Designing a minibinder against a Crp/Fnr family regulator

The target was a Crp/Fnr family transcriptional regulator from Emticicia.

Target sequence: MQQIISTLAAIKPLSPQIQYFLEKKLKNEVFAKKSIIVQPETVNRKIYFIEKGIVRAYFIENGKEHTTWFFKEADIIISVISFFLQKPSNEYIETLEDCVMWSLSYTDLQFLYDNFPEFNYVGRVLTEKYYCLSEIRNYNIRMKSVNERYVFLQQQIPDILHRVPVKHIASHLEIEPETLSRLRAKK

Starting minibinder sequence: MTLEEIEAEIKREAFEALAEAREKKLSEDELEDLQFKIMAKQMQANGGNPEVFKITVKYFELTSALYQ

Predicted complex (target, then binder):
Amino acid sequence: MQQIISTLAAIKPLSPQIQYFLEKKLKNEVFAKKSIIVQPETVNRKIYFIEKGIVRAYFIENGKEHTTWFFKEADIIISVISFFLQKPSNEYIETLEDCVMWSLSYTDLQFLYDNFPEFNYVGRVLTEKYYCLSEIRNYNIRMKSVNERYVFLQQQIPDILHRVPVKHIASHLEIEPETLSRLRAKK
Amino acid sequence: MTLEEIEAEIKREAFEALAEAREKKLSEDELEDLQFKIMAKQMQANGGNPEVFKITVKYFELTSALYQ
């Protein structure tokens, strides 16, 4: 819990009231490796902060997995459209190792925004951060080579090769695992 | 309002929330939700005064203990 409080406080110091609310409402959740946190056709009702572990987001189309991104310690994860619109998810969120997380319900987050207006600054800064990251990833898909996207991924998650199976990294890059193995061998 | 008058109001509101929880057979989480509505109201009225916050937590903890 202290890690998430410190992360939020670094954006804007938290009033005692907001800190007390978060301390009461945040729930510790422990997930075994390969747990499904969010799945298609269910509504994502919680926002998660990762204290320990790595997760991936992916969707299935024509029987094939398409890994969109990976999230690690200190990241906030949701199925974005599902959580903010409170509609069924189109994606999976799956743990890739044993994870420790802290969750807050959509309802409690809205209460926090509605009743402690200063927290909206924190929410805005985080939303802008993840929106920009999403736009960078979208730009990279259109404008960057596989090798450039692989380098970017390693820059964002330096220990990814030791923590994430090759098949999921290859899925993210939209290449075959054998192609990724050759790319890694040149390093 | 003086700090004594604010305390009396917070005490009254906290015990009213306890009474509502007992009457409606609310869960502990639902009582806590009523308490956070009181805290939000007091923050709006009293601007986040640290002494008001301490008084508020005092009566929330007391009434939560009485509800268990």
């Amino acid at each position: 819990m202290q890690q998430i409080i410190s992360t939020l406080a670094a954006i804007k110091p938290l009033s005692p009231q907001i800190q007390y609310f978060l301390e009461k409402k945040l729930k510790n959740e422990v997930f075994a490796k390969k747990s499904i946190i969010v799945q298609p056709e269910t509504v994502n009702r919680k926002i998660y902060f990762i204290e320990k572990g790595i997760v991936r987001a992916y969707f299935i189309e024509n029987g094939k997995e398409h890994t969109t991104w990976f999230f690690k310690e200190a990241d906030i994860i949701i199925s974005v459209i599902s959580f903010f619109l409170q509609k069924p998810s189109n994606e999976y969120i799956e743990t890739l190792e044993d994870c420790v997380m802290w969750s807050l319900s959509y309802t409690d987050l809205q209460f926090l925004y509605d009743n402690f207006p200063e927290f909206n600054y924190v929410g805005r800064v985080l939303t802008e951060k993840y929106y920009c990251l999403s736009e960078i990833r979208n730009y990279n898909i259109r404008m960057k080579s596989v090798n450039e996207r692989y380098v970017f991924l390693q820059q964002q998650i330096p220990d990814i090769l030791h923590r994430v199976p090759v098949k999921h990294i290859a899925s993210h890059l939209e290449i075959e695992p054998e192609t990724l193995s050759r790319l890694r061998a040149k390093k | 309002m003086t700090l004594e008058e604010i305390e009396a109001e917070i005490k009254r509101e906290a015990f009213e929330a306890l009474a509502e929880a007992r009457e409606k057979k609310l869960s502990e989480d639902e009582l806590e939700d009523l308490q956070f509505k009181i805290m939000a109201k007091q923050m709006q009225a009293n601007g986040g005064n640290p002494e008001v916050f301490k008084i508020t937590v005092k009566y929330f903890e007391l009434t939560s203990a009485l509800y268990q």

All structures and binding effects described here were predicted by computer, and none was measured at the bench.

The first variant carried Glu32Gln and Met39Phe in binder helix 2. Glu32 had formed a salt bridge with target Lys25, and Met39 had rested against target Gln17 and Tyr20. Computed binding stayed about level, so the starting design remained the template for further mutations. In a shifted pose, Gln32 hydrogen-bonded to target Lys24 and Phe39 also reached target Phe21, perhaps offsetting the lost salt bridges to Lys25.

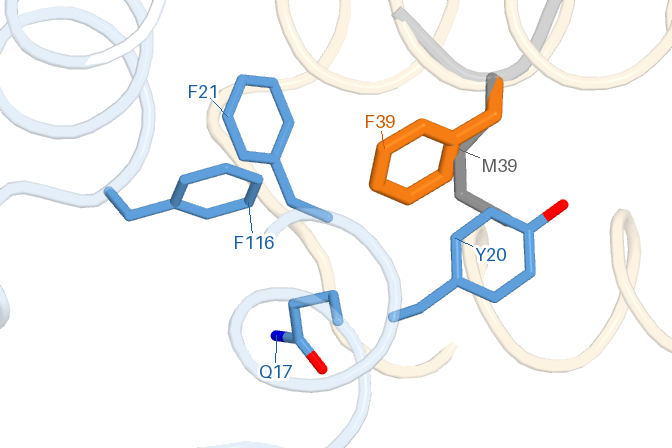
Met39Phe, with the old binder overlaid on the new pose, shows the old side chain in gray, the new in orange, and target Gln17, Tyr20, Phe21 and Phe116 in blue. The close-ups each come from a single predicted structure, whose polar contacts are dashed; the text counts only contacts that most of the models share.

Next came Asp33Asn and Gln44Arg, also in helix 2. Asp33 had paired with target Lys25 but lay near the like charge of target Asp108, while Gln44 had no stable partner. The variant was predicted to improve binding and became the template. Asn33 hydrogen-bonded to Lys25, and Arg44 grazed target Asn115. A neutral amide plausibly relieved repulsion while keeping a polar contact, though neither mutation was tested alone.

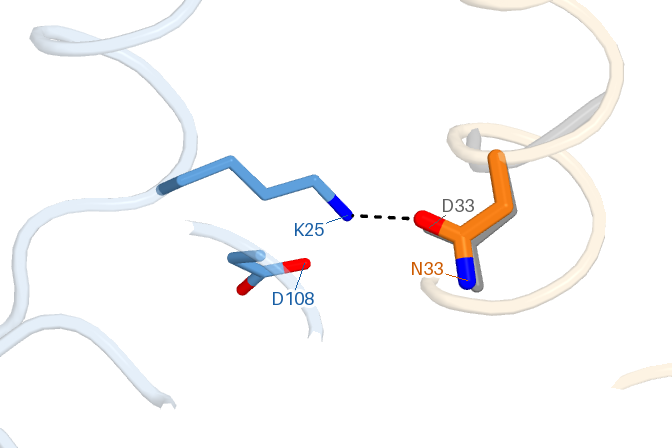
Asp33Asn is shown with target Lys25 and Asp108.

Asn33Gln, Lys37Met and Phe53Ile altered that hydrogen-bonding residue, a helix 2 lysine lying against target Phe111, and a helix 3 ring contacting target Pro16, Gln17 and Tyr20. Computed binding went down sharply. Gln33 met Phe111 instead of bonding to target Lys25, Met37 kept Phe111, and the smaller Ile53 lost Tyr20. Either lost contact could have contributed.

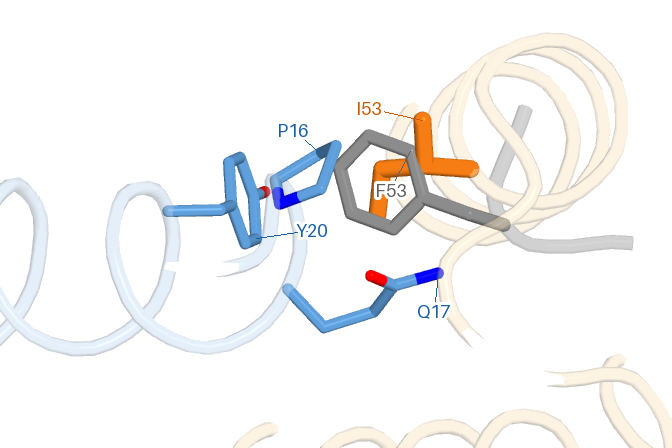
Phe53Ile is shown with target Pro16, Gln17 and Tyr20.

Ala8Lys and Glu20Tyr changed helix 1 positions without lasting target contacts. Predicted binding was essentially unchanged, and the template stayed. Neither new side chain engaged the target, which probably explained the tolerance.

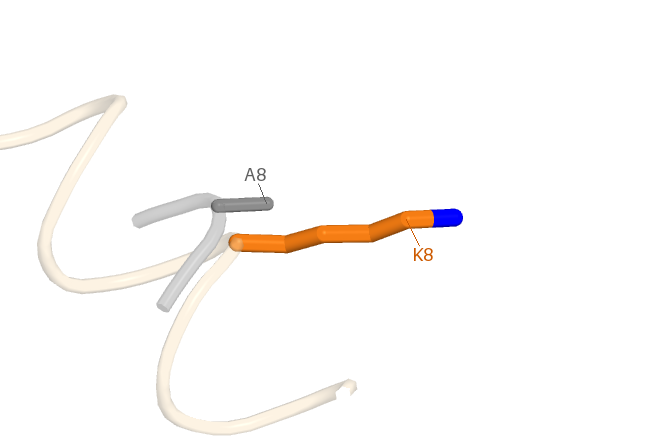
Ala8Lys is shown with no target residue nearby.

Another variant combined Asp29Thr, Phe36Tyr and Glu61Val. In helix 2, Phe36 had nestled among target Tyr20, Phe21, Lys24, Lys25 and Phe111, and Asp29 had brushed Lys25. Glu61 in helix 3 had skimmed Tyr20. The combination was predicted to impair binding severely, and no reliable bound arrangement emerged. A hydroxyl may have suited the largely nonpolar site around position 36 poorly, but its effect was not isolated.

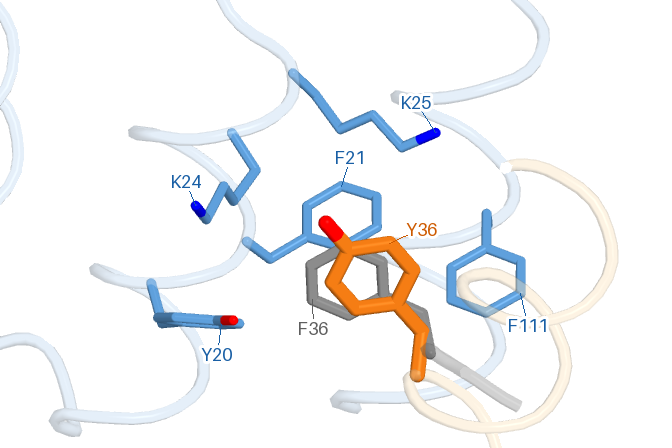
Phe36Tyr is shown with target Tyr20, Phe21, Lys24, Lys25 and Phe111.

Ala40Thr, Arg44Ser and Val57Ser followed. Ala40 had sat against target Asn115 and Phe116, Arg44 at the edge of Asn115, and Val57, in helix 3, against target Tyr20. Computed binding fell steeply, and the binder could not be placed with confidence. Putting polar groups at two nonpolar contacts was a possible cause.

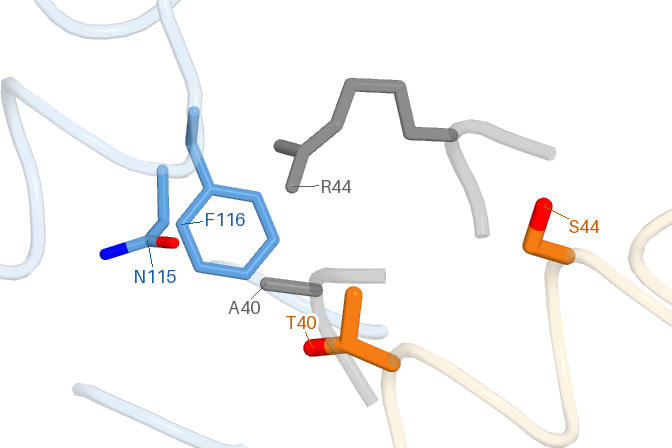
Ala40Thr and Arg44Ser are shown with target Asn115 and Phe116.

Glu20Tyr was then paired with Lys24Asn, both at helix 1 sites outside the interface. Computed binding hardly moved, and neither mutation was kept. The replacements likewise found no steady partner on the target.

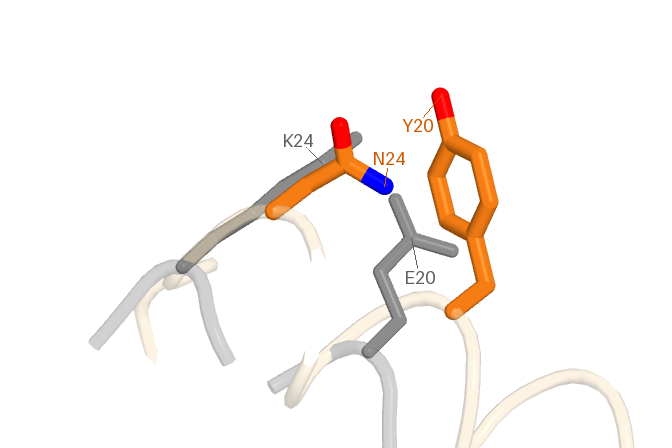
Glu20Tyr and Lys24Asn are shown with no target residue nearby.

Glu32Asp and Val57Glu changed the residue salt-bridged to target Lys25 and the valine beside target Tyr20. Together they were predicted to diminish binding. Asp32 only just reached Lys25, suggesting that the shorter acid could not span the gap. Glu57 still met Tyr20, but brought a charge to a formerly nonpolar contact.

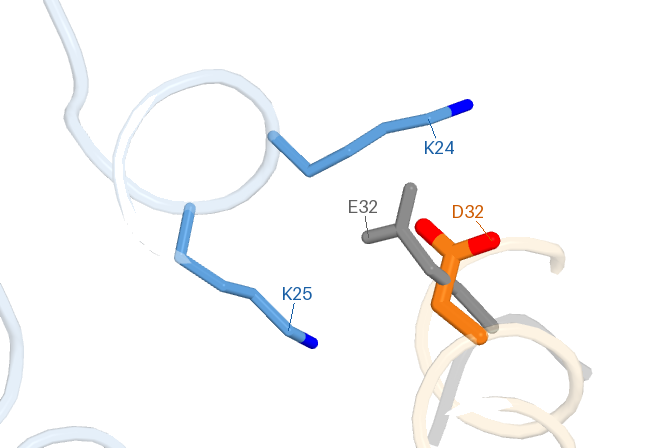
Glu32Asp is shown with target Lys24 and Lys25.

Phe36Lys, Ala40Ser and Phe53Lys replaced two rings contacting target Tyr20 and its neighbors, along with the alanine against target Asn115 and Phe116. Predicted binding dropped heavily, with no dependable model of the complex. Exchanging aromatic rings for charged chains probably removed much of the hydrophobic contact surface.

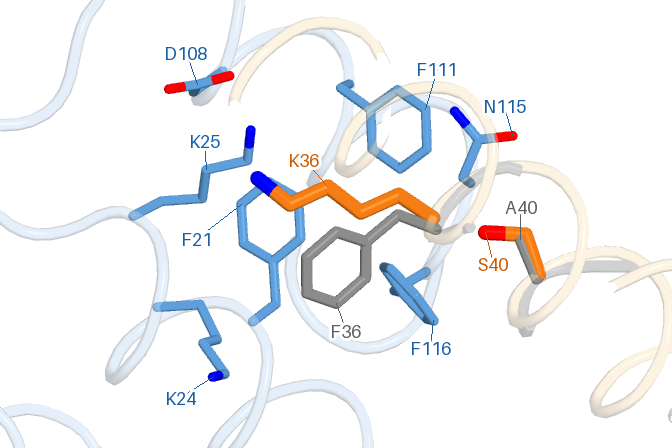
Phe36Lys and Ala40Ser are overlaid on the earlier pose, with target residues including Phe21, Phe111, Asn115 and Phe116.

In helix 2, Asp29Gln, Glu32Ala and Arg44Tyr changed, respectively, a light contact with target Lys25, the salt bridge to it, and a light contact with target Asn115. Computed binding went down markedly. Gln29 brushed target Lys25 and Asp108, while Tyr44 lay against target Pro117 and hydrogen-bonded to target Glu118. Ala32 lost contact, and the missing salt bridge may have outweighed those additions.

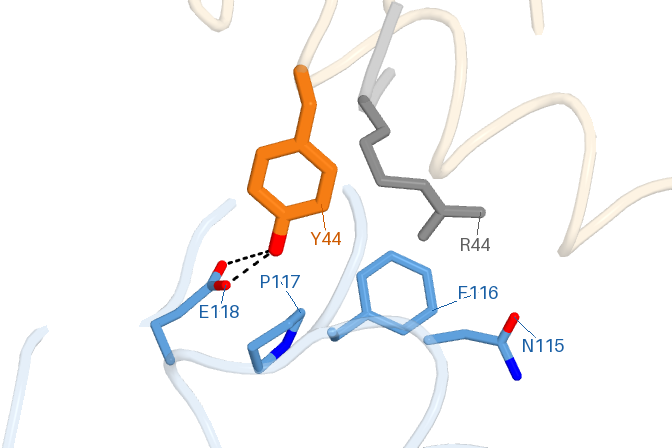
Arg44Tyr is shown with target Asn115, Phe116, Pro117 and Glu118.

Lys37Phe, Arg44Lys and Glu61Met came next. Lys37 had leaned on target Phe111, while Arg44 and Glu61 had grazed target Asn115 and Tyr20, respectively. This set was predicted to impair binding greatly. Phe37 retained Phe111, but the other two positions disengaged. Those modest contact changes did not clearly explain so large a loss.

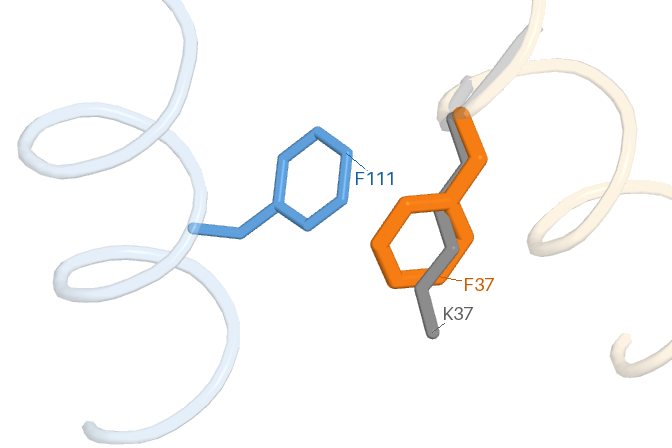
Lys37Phe is shown with target Phe111.

Glu9Gln and Phe15Lys in helix 1 were joined by Thr56Val in helix 3. None of the old residues had consistently touched the target. The variant was predicted to boost binding greatly and became the template. The new residues also stayed off the interface, but binder Phe60 now rested on target Tyr20, and binder Glu61 hydrogen-bonded to that tyrosine. Helix 3 may have been seated better, though no single mutation could be credited.

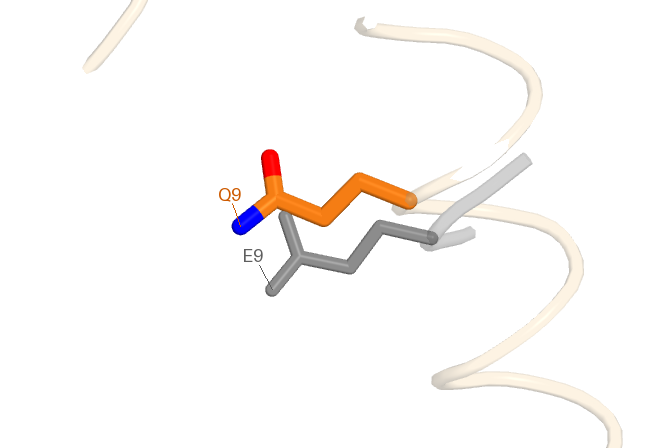
Glu9Gln is shown with no target residue nearby.

Arg12Lys in helix 1 and Gln35Arg in helix 2 also replaced residues without stable target partners. Computed binding fell far below that of the new template. Neither replacement engaged the target, yet binder Glu61 lost its hydrogen bond to target Tyr20, suggesting an indirect effect.

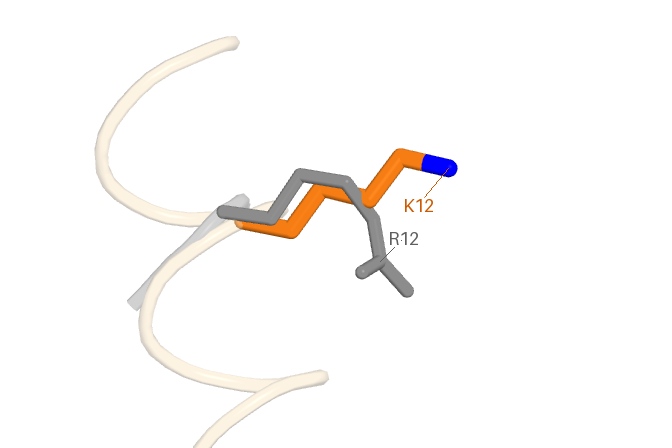
Arg12Lys is shown with no target residue nearby.

A related variant combined Ala8Lys, Arg12Lys and Gln35Arg, all at noncontacting positions. It was predicted to diminish binding strongly. The new side chains stayed clear of the target, while binder Phe60 and Glu61 both lost their interactions with target Tyr20.

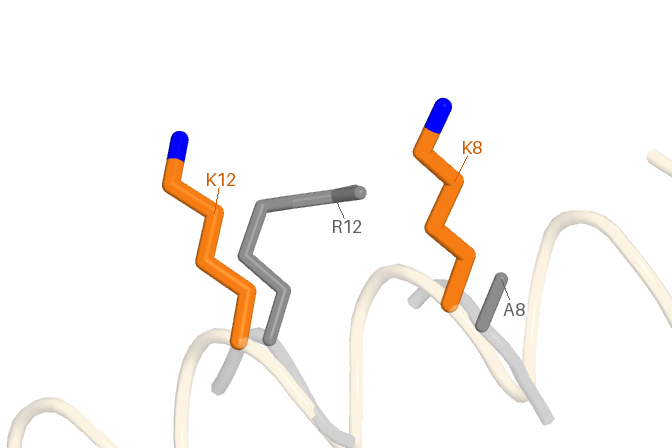
Ala8Lys and Arg12Lys are shown with no target residue nearby.

Gln35Arg was also tried with Leu62Lys, at a helix 3 site that likewise lacked target contact. Computed binding again went down sharply. Neither new residue met the target, and the same Tyr20 interactions disappeared. Gln35Arg, shared by these three variants, was the natural suspect, although it was never tested alone.

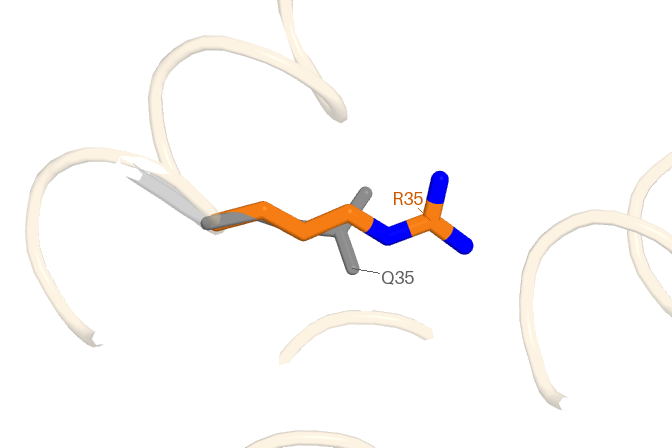
Gln35Arg is shown with no target residue nearby.

Phe36Tyr, Lys37Arg and Phe60His changed the binder's central ring, its lysine on target Phe111 and its ring on target Tyr20. A large loss of binding was predicted. Tyr36 lost target Lys24, Arg37 added target Asn115, and His60 kept Tyr20. Binder Asn33 also lost its hydrogen bond, and binder Ala40 its contact with Asn115. As with the earlier Tyr36 variant, the hydroxyl may have disturbed a close fit.

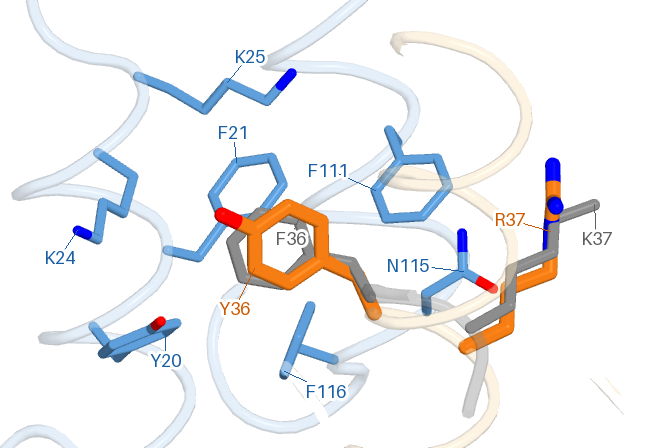
Phe36Tyr and Lys37Arg are shown with target residues including Tyr20, Lys24, Phe111 and Asn115.

Asn33Asp, Leu34Ile and Met39Leu all lay in helix 2. Asn33 had engaged target Lys25 and Phe111, Met39 had touched target Gln17 and Tyr20, and Leu34 had no steady partner. Computed binding went down. Asp33 regained the Lys25 salt bridge but again sat near target Asp108, Leu39 lost Tyr20, and Ile34 remained uninvolved. Both repulsion and reduced packing were plausible causes.

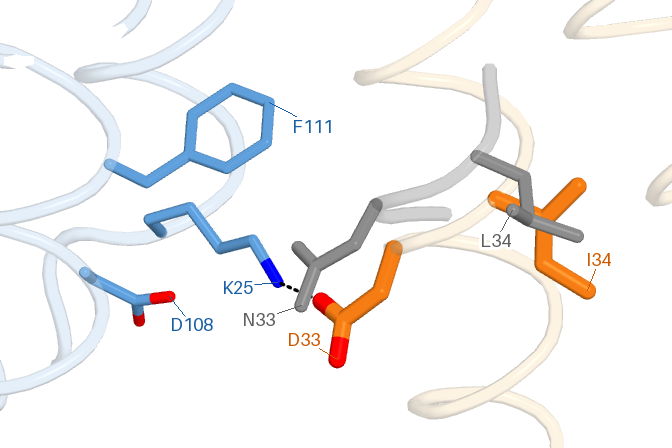
Asn33Asp and Leu34Ile are shown with target Lys25, Asp108 and Phe111.

Lys37His and Phe60Tyr replaced residues resting on target Phe111 and Tyr20, respectively. The pair was predicted to impair binding. Both contacts persisted and Tyr60 also reached target Lys24, so the contacts offered no clear explanation.

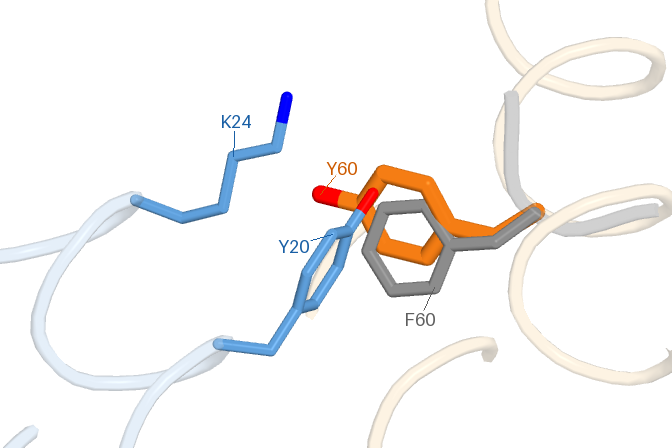
Phe60Tyr is shown with target Tyr20 and Lys24.

The best design overall carried Glu9Gln, Phe15Lys, Asp33Asn, Gln44Arg and Thr56Val. It had a confidently modelled interface and was predicted to bind far better than the start.

Final sequence: MTLEEIEAQIKREAKEALAEAREKKLSEDELENLQFKIMAKQMRANGGNPEVFKIVVKYFELTSALYQ

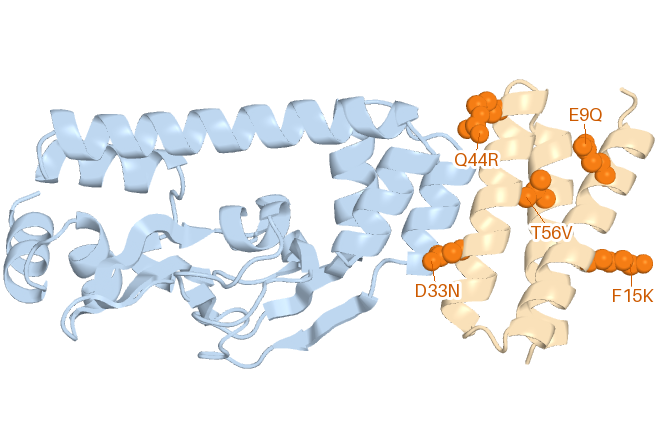
The final complex is shown with the target in pale blue, the binder in pale orange and the mutated side chains as orange spheres.

Against this target, the predictions favored a largely hydrophobic face on binder helices 2 and 3. Phe36 sat among target Tyr20, Phe21 and Phe111, while binder Met39, Phe53, Val57 and Phe60 surrounded Tyr20. On the binder side, a small Ala40 fitted against target Asn115 and Phe116, Met43 covered target Gln17, and the long chain of Lys37 lay on target Phe111. The favored polar contacts were a glutamate at 32 long enough to reach target Lys25, a neutral asparagine at 33 near target Asp108, and a glutamate at 61 bonded to target Tyr20.

Outside the interface, the predictions favored binder Gln9, Lys15 and Val56 as a set. Because mutations always came in groups, the individual warnings remained inferences: the disfavored variants put tyrosine or lysine at 36, shortened residue 32, placed an acid at 33, removed the ring at 53, made 40 or 57 polar, replaced Lys37 or Phe60, or introduced arginine at 35.